Fitting a nanobody to the helices of prefoldin subunit beta

A helical surface that mixes leucine and isoleucine with glutamine and glutamate poses a double problem: a binder must cover the greasy side chains without leaving polar ones buried and unpaired. The target here was such a surface, on prefoldin subunit beta from a Candidatus Pacearchaeota archaeon, and the binder was a nanobody. Every structure and every effect on binding described below came from computation, not experiment.

Target sequence: MDAASRQKIQDLQVLEQNLQNLLIQRQNLQADLNETTNALEEVNKTSDTIYKMVGSIMIVVDKKITLDELEEKKKLIELHSNSIAKQESLIESRAKELQQELKELLENKSTSSSK

Starting nanobody: QVQLVESGGGLVQAGGSLRLSCAVSGRTFGNLQPGWFRQAPGKEREFVATIFRLLGVTLYADSVKGRFTISRDTAKNMVFLQMNSLKIEDTALYYCAVSSKGLWDDDTPSSGDTYWGQGTQVTVSS

Folding the sequences together gives this model.
Amino acid sequence: MDAASRQKIQDLQVLEQNLQNLLIQRQNLQADLNETTNALEEVNKTSDTIYKMVGSIMIVVDKKITLDELEEKKKLIELHSNSIAKQESLIESRAKELQQELKELLENKSTSSSK
Amino acid sequence: QVQLVESGGGLVQAGGSLRLSCAVSGRTFGNLQPGWFRQAPGKEREFVATIFRLLGVTLYADSVKGRFTISRDTAKNMVFLQMNSLKIEDTALYYCAVSSKGLWDDDTPSSGDTYWGQGTQVTVSS
């Protein structure tokens, strides 16, 4: 196998690693989204005093401010998730290009090329 | 540690088909790339096929291209090799492998980067 083909295989390996890292990030964001959504639901339906852990102590917090903070956090999580989805799409497109280029190199054998 | 268990080998007539399975288990699979190799008696172990688990890209040895298909089931952590139009020269001990350095072509990764199964025998008769 020539140097051009080996390079494209290495590029695929890097893309695979990048995609795996994005999967881990997506899993973390899903957990954060679930936690934030659950907190929004509980704060919305309670009339009781709401507390926030600050270090080792609990302090009383305002319901309206807490709801606003949770909604903003949810929005940021959703924006980050959209960014990850775009990165995944770009990786998939590049992988398809590399696969086609590698297929052409192996079928031709007499030509080592990059475009 | 990583453990690999192959199954699905056997005796088949030329022109027939077999499907090999590999169950991968252990501590972590991270970015380990799975593949299939084979070794005929008196010959060196040779690459057969590999798949990039997340990307879905597949690579094949020229000798099996168009006849063999590698696939995976990510949820079950399994890798498969569908072998069609089998020839007598396909007779070999087939190994499942996973590697941190990738598996392709006539390159044999070092044993420190690769985990191997025990192999499953495929015998093709005329």

Residues are numbered sequentially along each chain, not by an antibody convention. Each mutant was made from the running best and compared with it, and all substitutions were in the nanobody.

1. Leu32Val and Leu54Asn were applied to the starting design. In CDR1, Leu32 had no stable contact; in CDR2, Leu54 lay against the target's Glu16, Leu19 and Gln20, its backbone hydrogen-bonding to Glu16. The mutant was predicted to bind better and became the running best. Val32 stayed disengaged, while Asn54 kept the backbone bond, added hydrogen bonds to Glu16 and Gln20, and reached Leu23. An amide plausibly suited these polar neighbours, although the two substitutions were not separated.

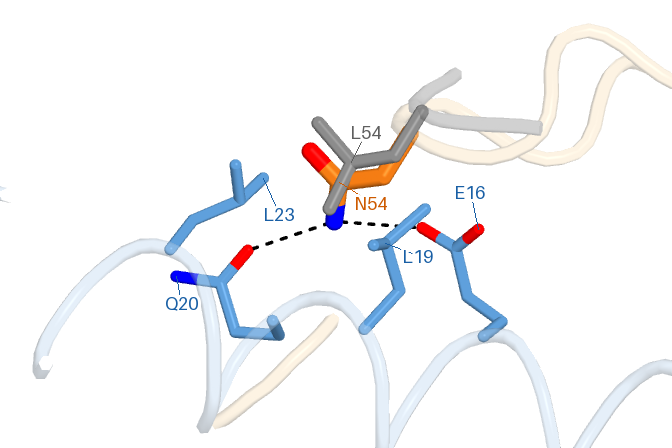
Leu54Asn beside target Glu16, Leu19, Gln20 and Leu23, with the old side chain gray, the new one orange and target residues blue. Here and below, any dashes link polar atoms that lie close in one sampled model; some don't hold up in repeat predictions, and the text doesn't count them.

2. Gln33Leu, Phe52Val, Gly102Ala and Trp104Gln came together. Gln33 and CDR3's Gly102 grazed the target's Gln13, Phe52 of CDR2 covered Leu12, Gln13 and Glu16, and Trp104 rested on Ile9. The model found this mutant far less likely to bind and could not place it reliably. Losing two aromatic rings may have removed too much contact surface.

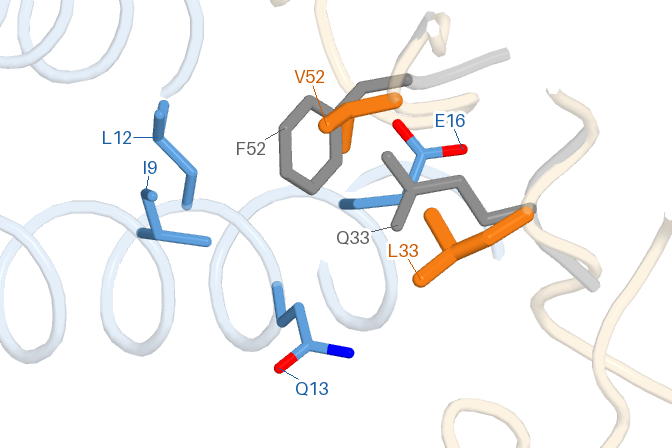
Phe52Val and Gln33Leu overlaid on the earlier pose, near target Ile9, Leu12, Gln13 and Glu16.

3. Phe52Met and Leu55Phe altered CDR2. Near Phe52's patch, Leu55 nestled among the target's Leu12, Leu15, Glu16, Leu19 and Ala95 and made a backbone hydrogen bond to Glu16. Predicted binding was much worse, with no dependable pose. Both replacements were hydrophobic, suggesting that shape mattered as well as greasiness.

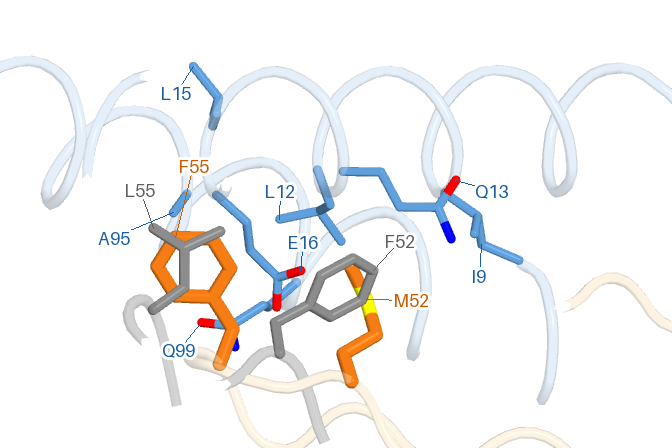
Leu55Phe and Phe52Met near target Leu12, Leu15, Glu16 and Ala95.

4. Asn54Ser was combined with Lys101His and Asp105Ser. Asn54 bonded to the target's Glu16 and Gln20, Lys101's backbone bonded to Gln13, and Asp105 formed a salt bridge with Arg6. The modelled interface deteriorated. Ser54 held Glu16 but lost Gln20 and Leu23, His101 only brushed Gln13, and Ser105 gave up the salt bridge. Any of these losses could have contributed.

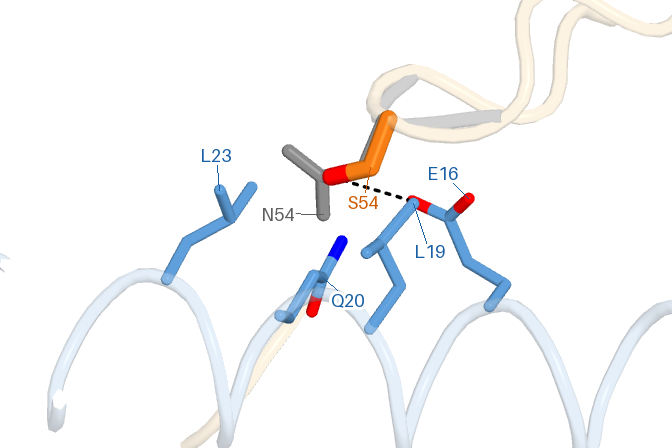
Asn54Ser beside target Glu16, Leu19, Gln20 and Leu23.

5. Arg53Trp, Asn54Thr and Lys101Gln changed three residues with backbone hydrogen bonds to the target, the first two to Glu16 and the third to Gln13. The set was predicted to be neutral and was not retained. All three bonds survived, and Thr54's side chain still bonded to Gln20. Main-chain contacts can outlast a change of side chain, which probably explained the tolerance.

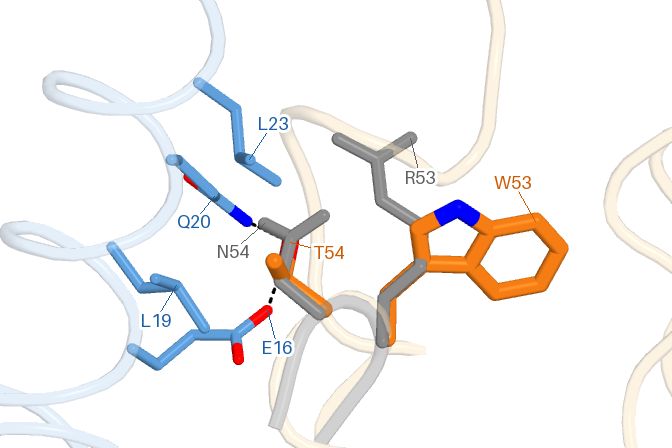
Asn54Thr and Arg53Trp near target Glu16, Leu19, Gln20 and Leu23.

6. Phe52Val, Val57His and Asp107Asn were tested next. Phe52 and Val57 shared the target's Leu12, Val57 also met Gln99, and Asp107 paired with Arg6. The combination was predicted to be strongly deleterious, and no convincing complex emerged. Reduced hydrophobic cover over Leu12 and a lost charge were both possible causes.

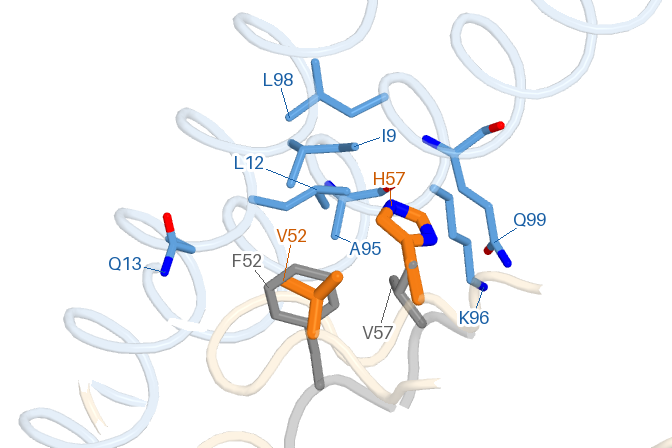
Val57His and Phe52Val overlaid on the earlier pose, near target Leu12, Gln13 and Gln99.

7. Phe52Leu, Asn54Tyr and Trp104Tyr replaced residues lying over the target's Leu12, Glu16 and Ile9, respectively. By the model, binding became far less likely, and the pose was uncertain. Every mutant lacking a ring at 52 had so far fared badly, though always with other substitutions present. Tyrosine may also have been too bulky at 54.

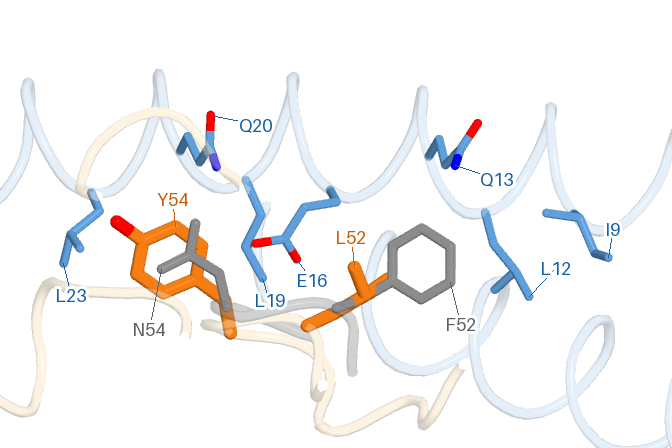
Asn54Tyr and Phe52Leu near target Leu12, Gln13, Glu16 and Gln20.

8. Leu55Phe was paired with Trp104Ile. Leu55 sat in the hollow around the target's Leu15 and Ala95, and Trp104 lay on Ile9. This mutant was predicted to bind much worse and had no reliable placement. Phenylalanine may have overfilled the hollow, but losing the ring at 104 was an equally open explanation.

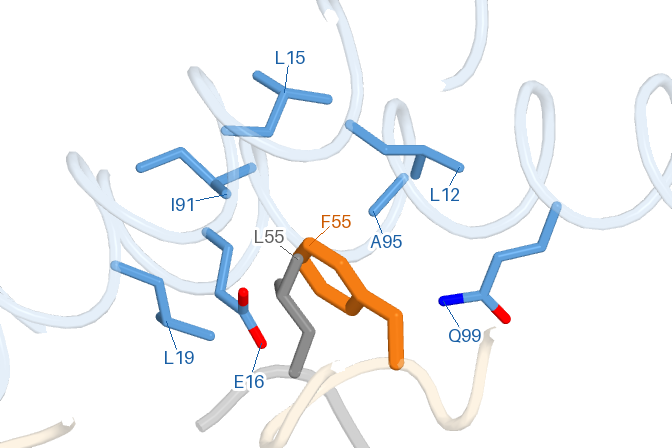
Leu55Phe among target Leu12, Leu15, Leu19 and Ala95.

9. Asn31Ile, Asn54Val, Gly102Pro and Trp104Tyr spanned all three loops. Asn31 and Gly102 skimmed the target's Gln17 and Gln13, respectively, Asn54 bonded to Glu16 and Gln20, and Trp104 touched Ile9. Predicted binding hardly changed, so the running best stood. Val54 kept only its backbone hydrogen bond and Leu55 lost Leu19, but Pro102 settled against Ile9 and Gln13, and Tyr104 against Met1 and Ile9. Gains in CDR3 may have offset losses in CDR2.

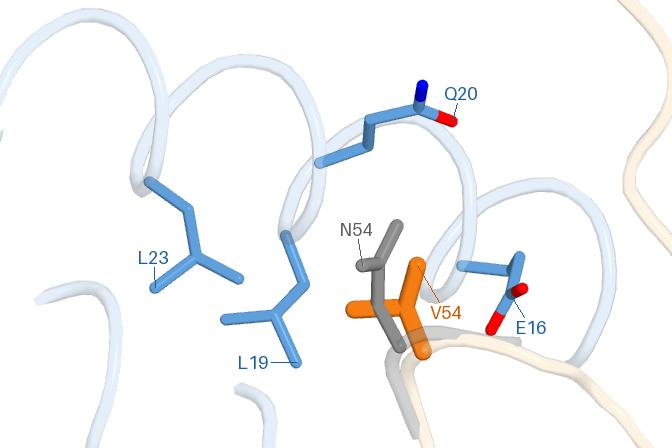
Asn54Val beside target Glu16, Leu19, Gln20 and Leu23.

10. Phe52Tyr, Leu55Ser, Lys101Arg and Asp107Pro were introduced together. Phe52 and Leu55 covered the target around Leu12 and Glu16, Lys101 bonded to Gln13, and Asp107 paired with Arg6. The modelled interface deteriorated sharply, leaving no trustworthy pose. A small, polar serine would poorly fill Leu55's hydrophobic seat, although blame could not be assigned to one substitution.

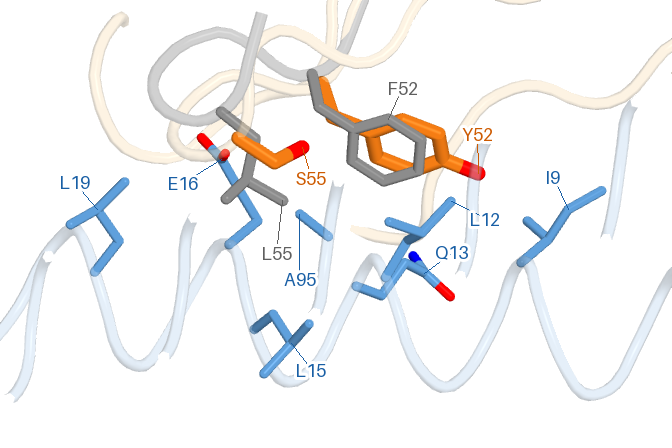
Leu55Ser and Phe52Tyr overlaid on the earlier pose, near target Leu12, Leu15, Glu16 and Ala95.

11. Phe52Tyr was joined by Arg53Trp and Gly102Pro. Phe52 lay across the target's Leu12, Gln13 and Glu16, Arg53's backbone bonded to Glu16, and Gly102 scarcely met Gln13. The trio was predicted to be beneficial and was carried forward. Tyr52 preserved the ring's contacts and added a hydrogen bond to Ile9's backbone, Trp53 kept the bond to Glu16, and Pro102 pressed against Ile9, Gln10 and Gln13. The nanobody's Trp104 gained Leu106, while its Leu59 left Ile9. The added hydroxyl and proline's rigid, nonpolar ring probably complemented this stretch of helix.

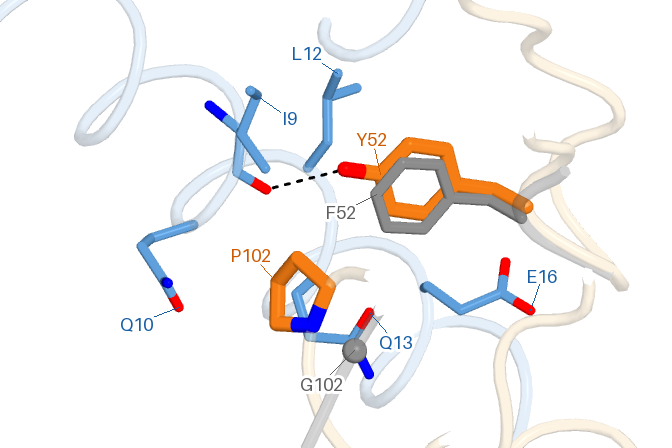
Phe52Tyr and Gly102Pro beside target Ile9, Gln10, Leu12, Gln13 and Glu16.

12. Trp104Tyr and Asp107Glu modified CDR3. Trp104 now covered the target's Met1, Ile9 and Leu106, whereas Asp107 no longer had a lasting partner. The model rated the mutant about as likely to bind, and it was set aside. Tyr104 covered the same residues, Glu107 grazed Arg6, and the nanobody's Asp106 gained a hydrogen bond to Met1's backbone. Either ring apparently sufficed at 104.

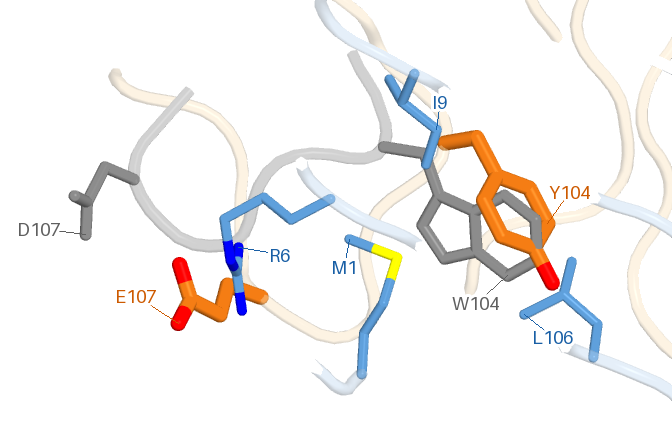
Trp104Tyr and Asp107Glu near target Met1, Arg6, Ile9 and Leu106.

13. Asn31Ile, Trp104Tyr and Ser110Glu followed. Asn31 lightly touched the target's Gln20, Trp104 occupied the patch around Ile9, and the nanobody's Ser110 had no regular contact. The predicted effect was neutral, leaving the running best unchanged. Tyr104 again reproduced tryptophan's contacts, Ile31 stayed marginal and Glu110 found no partner. Pro102 lost Gln10 and Asp105 lost its salt bridge to Arg6, suggesting that neither contact was essential.

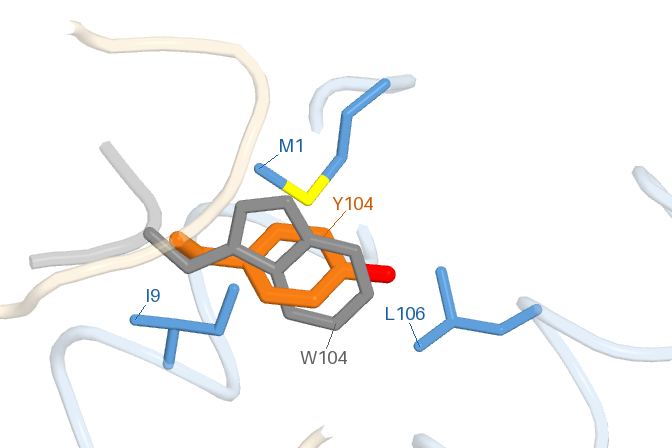
Trp104Tyr against target Met1, Ile9 and Leu106.

14. Tyr52Phe and Pro102Gly restored two starting residues, alongside Asn54Met. Tyr52 bonded to the target's Ile9 backbone, Pro102 lay on Ile9, Gln10 and Gln13, and Asn54 bonded to Glu16 and Gln20. The mutant was predicted to bind worse. Phe52 lacked the hydroxyl bond, Gly102 retained only a slight touch on Gln13, and Met54 packed broadly without side-chain hydrogen bonds. This supported the proposed roles of Tyr52 and Pro102 without isolating either.

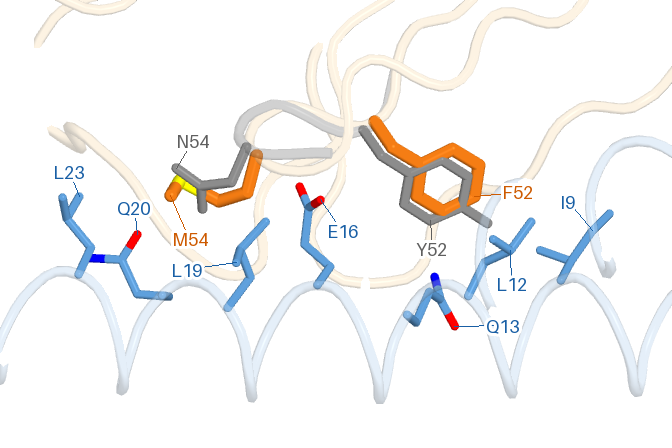
Asn54Met and Tyr52Phe near target Ile9, Leu12, Glu16 and Gln20.

15. Asn31Ile, Gln33Asn, Trp104Tyr and Asp107Glu were combined. Asn31 and Gln33 brushed the target's Gln20 and Gln13, respectively, Trp104 covered Met1, Ile9 and Leu106, and Asp107 was unengaged. The modelled interface improved, making this the running best. Asn33 hydrogen-bonded to Gln13 and Tyr104 held its patch, while Ile31 and Glu107 made no stable contact. In CDR1, Phe29 gained the target's Ile24 and Val32 gained Glu16. Meanwhile, Trp53 lost its bond to Glu16, Asn54 its bond to Gln20, and Pro102 its contact with Gln10. The other three substitutions had appeared in neutral mutants, so the shorter amide at 33 was the likeliest contributor, though it was never tested alone.

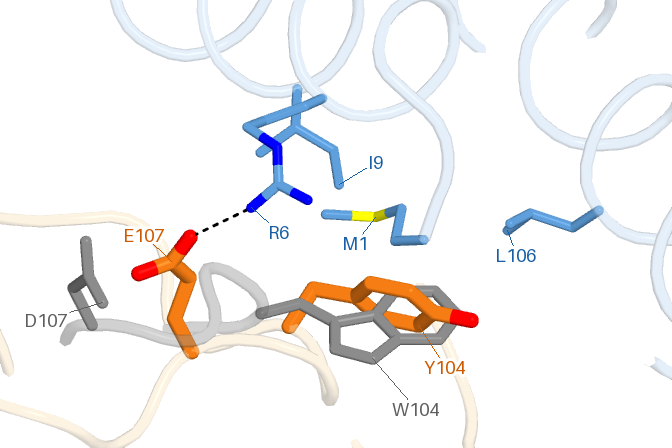
Trp104Tyr and Asp107Glu near target Met1, Arg6, Ile9 and Leu106.

16. Val32Ile, Asn54Leu and Tyr104Glu were then applied. Val32 touched the target's Glu16, Asn54 hydrogen-bonded to it, and Tyr104 covered Met1, Ile9 and Leu106. These substitutions were predicted to be deleterious and were dropped. Ile32 kept its contact, but Leu54 lost the side-chain bond and Glu104 disengaged. Asn33 also lost Gln13 and Pro102 lost Ile9, despite new contacts from the nanobody's Ile31 and Leu59. A carboxylate was probably a poor match for the greasy patch beneath 104.

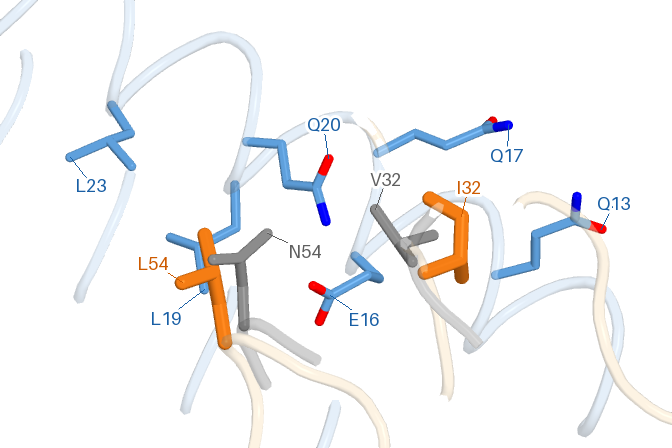
Asn54Leu and Val32Ile near target Glu16, Leu19 and Gln20.

Mutant 15 was the overall best, accumulating the substitutions of mutants 1, 11 and 15. It was predicted to bind far better than the starting nanobody, with a confidently modelled interface.

Final nanobody: QVQLVESGGGLVQAGGSLRLSCAVSGRTFGIVNPGWFRQAPGKEREFVATIYWNLGVTLYADSVKGRFTISRDTAKNMVFLQMNSLKIEDTALYYCAVSSKPLYDDETPSSGDTYWGQGTQVTVSS

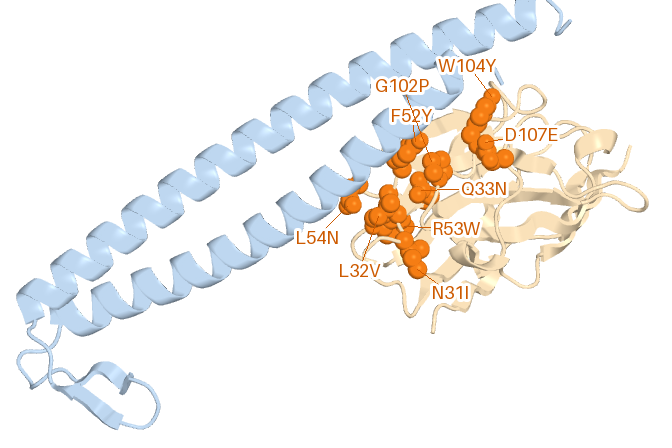
The final complex, with the target pale blue, the nanobody pale orange and side chains that differ from the start as orange spheres.

For this target, the predictions favored a closely fitted CDR2: an aromatic ring at 52 over the target's Leu12, preferably tyrosine to reach Ile9's backbone, leucine at 55 between Leu15 and Ala95, and backbone hydrogen bonds from 54 and 55 to Glu16. The best design had small amides at 33 and 54, pairing with the target's Gln13 and Glu16, although threonine and valine at 54 appeared in neutral mutants. In CDR3, the model favored proline at 102 against the target's Ile9 and Gln13, and tyrosine or tryptophan at 104 over Met1, Ile9 and Leu106. Salt bridges to the target's Arg6 seemed dispensable. Because substitutions always came in groups, the warnings remain inferences: avoid removing the ring at 52 or 104, putting phenylalanine or serine at 55, or placing a large side chain at 54.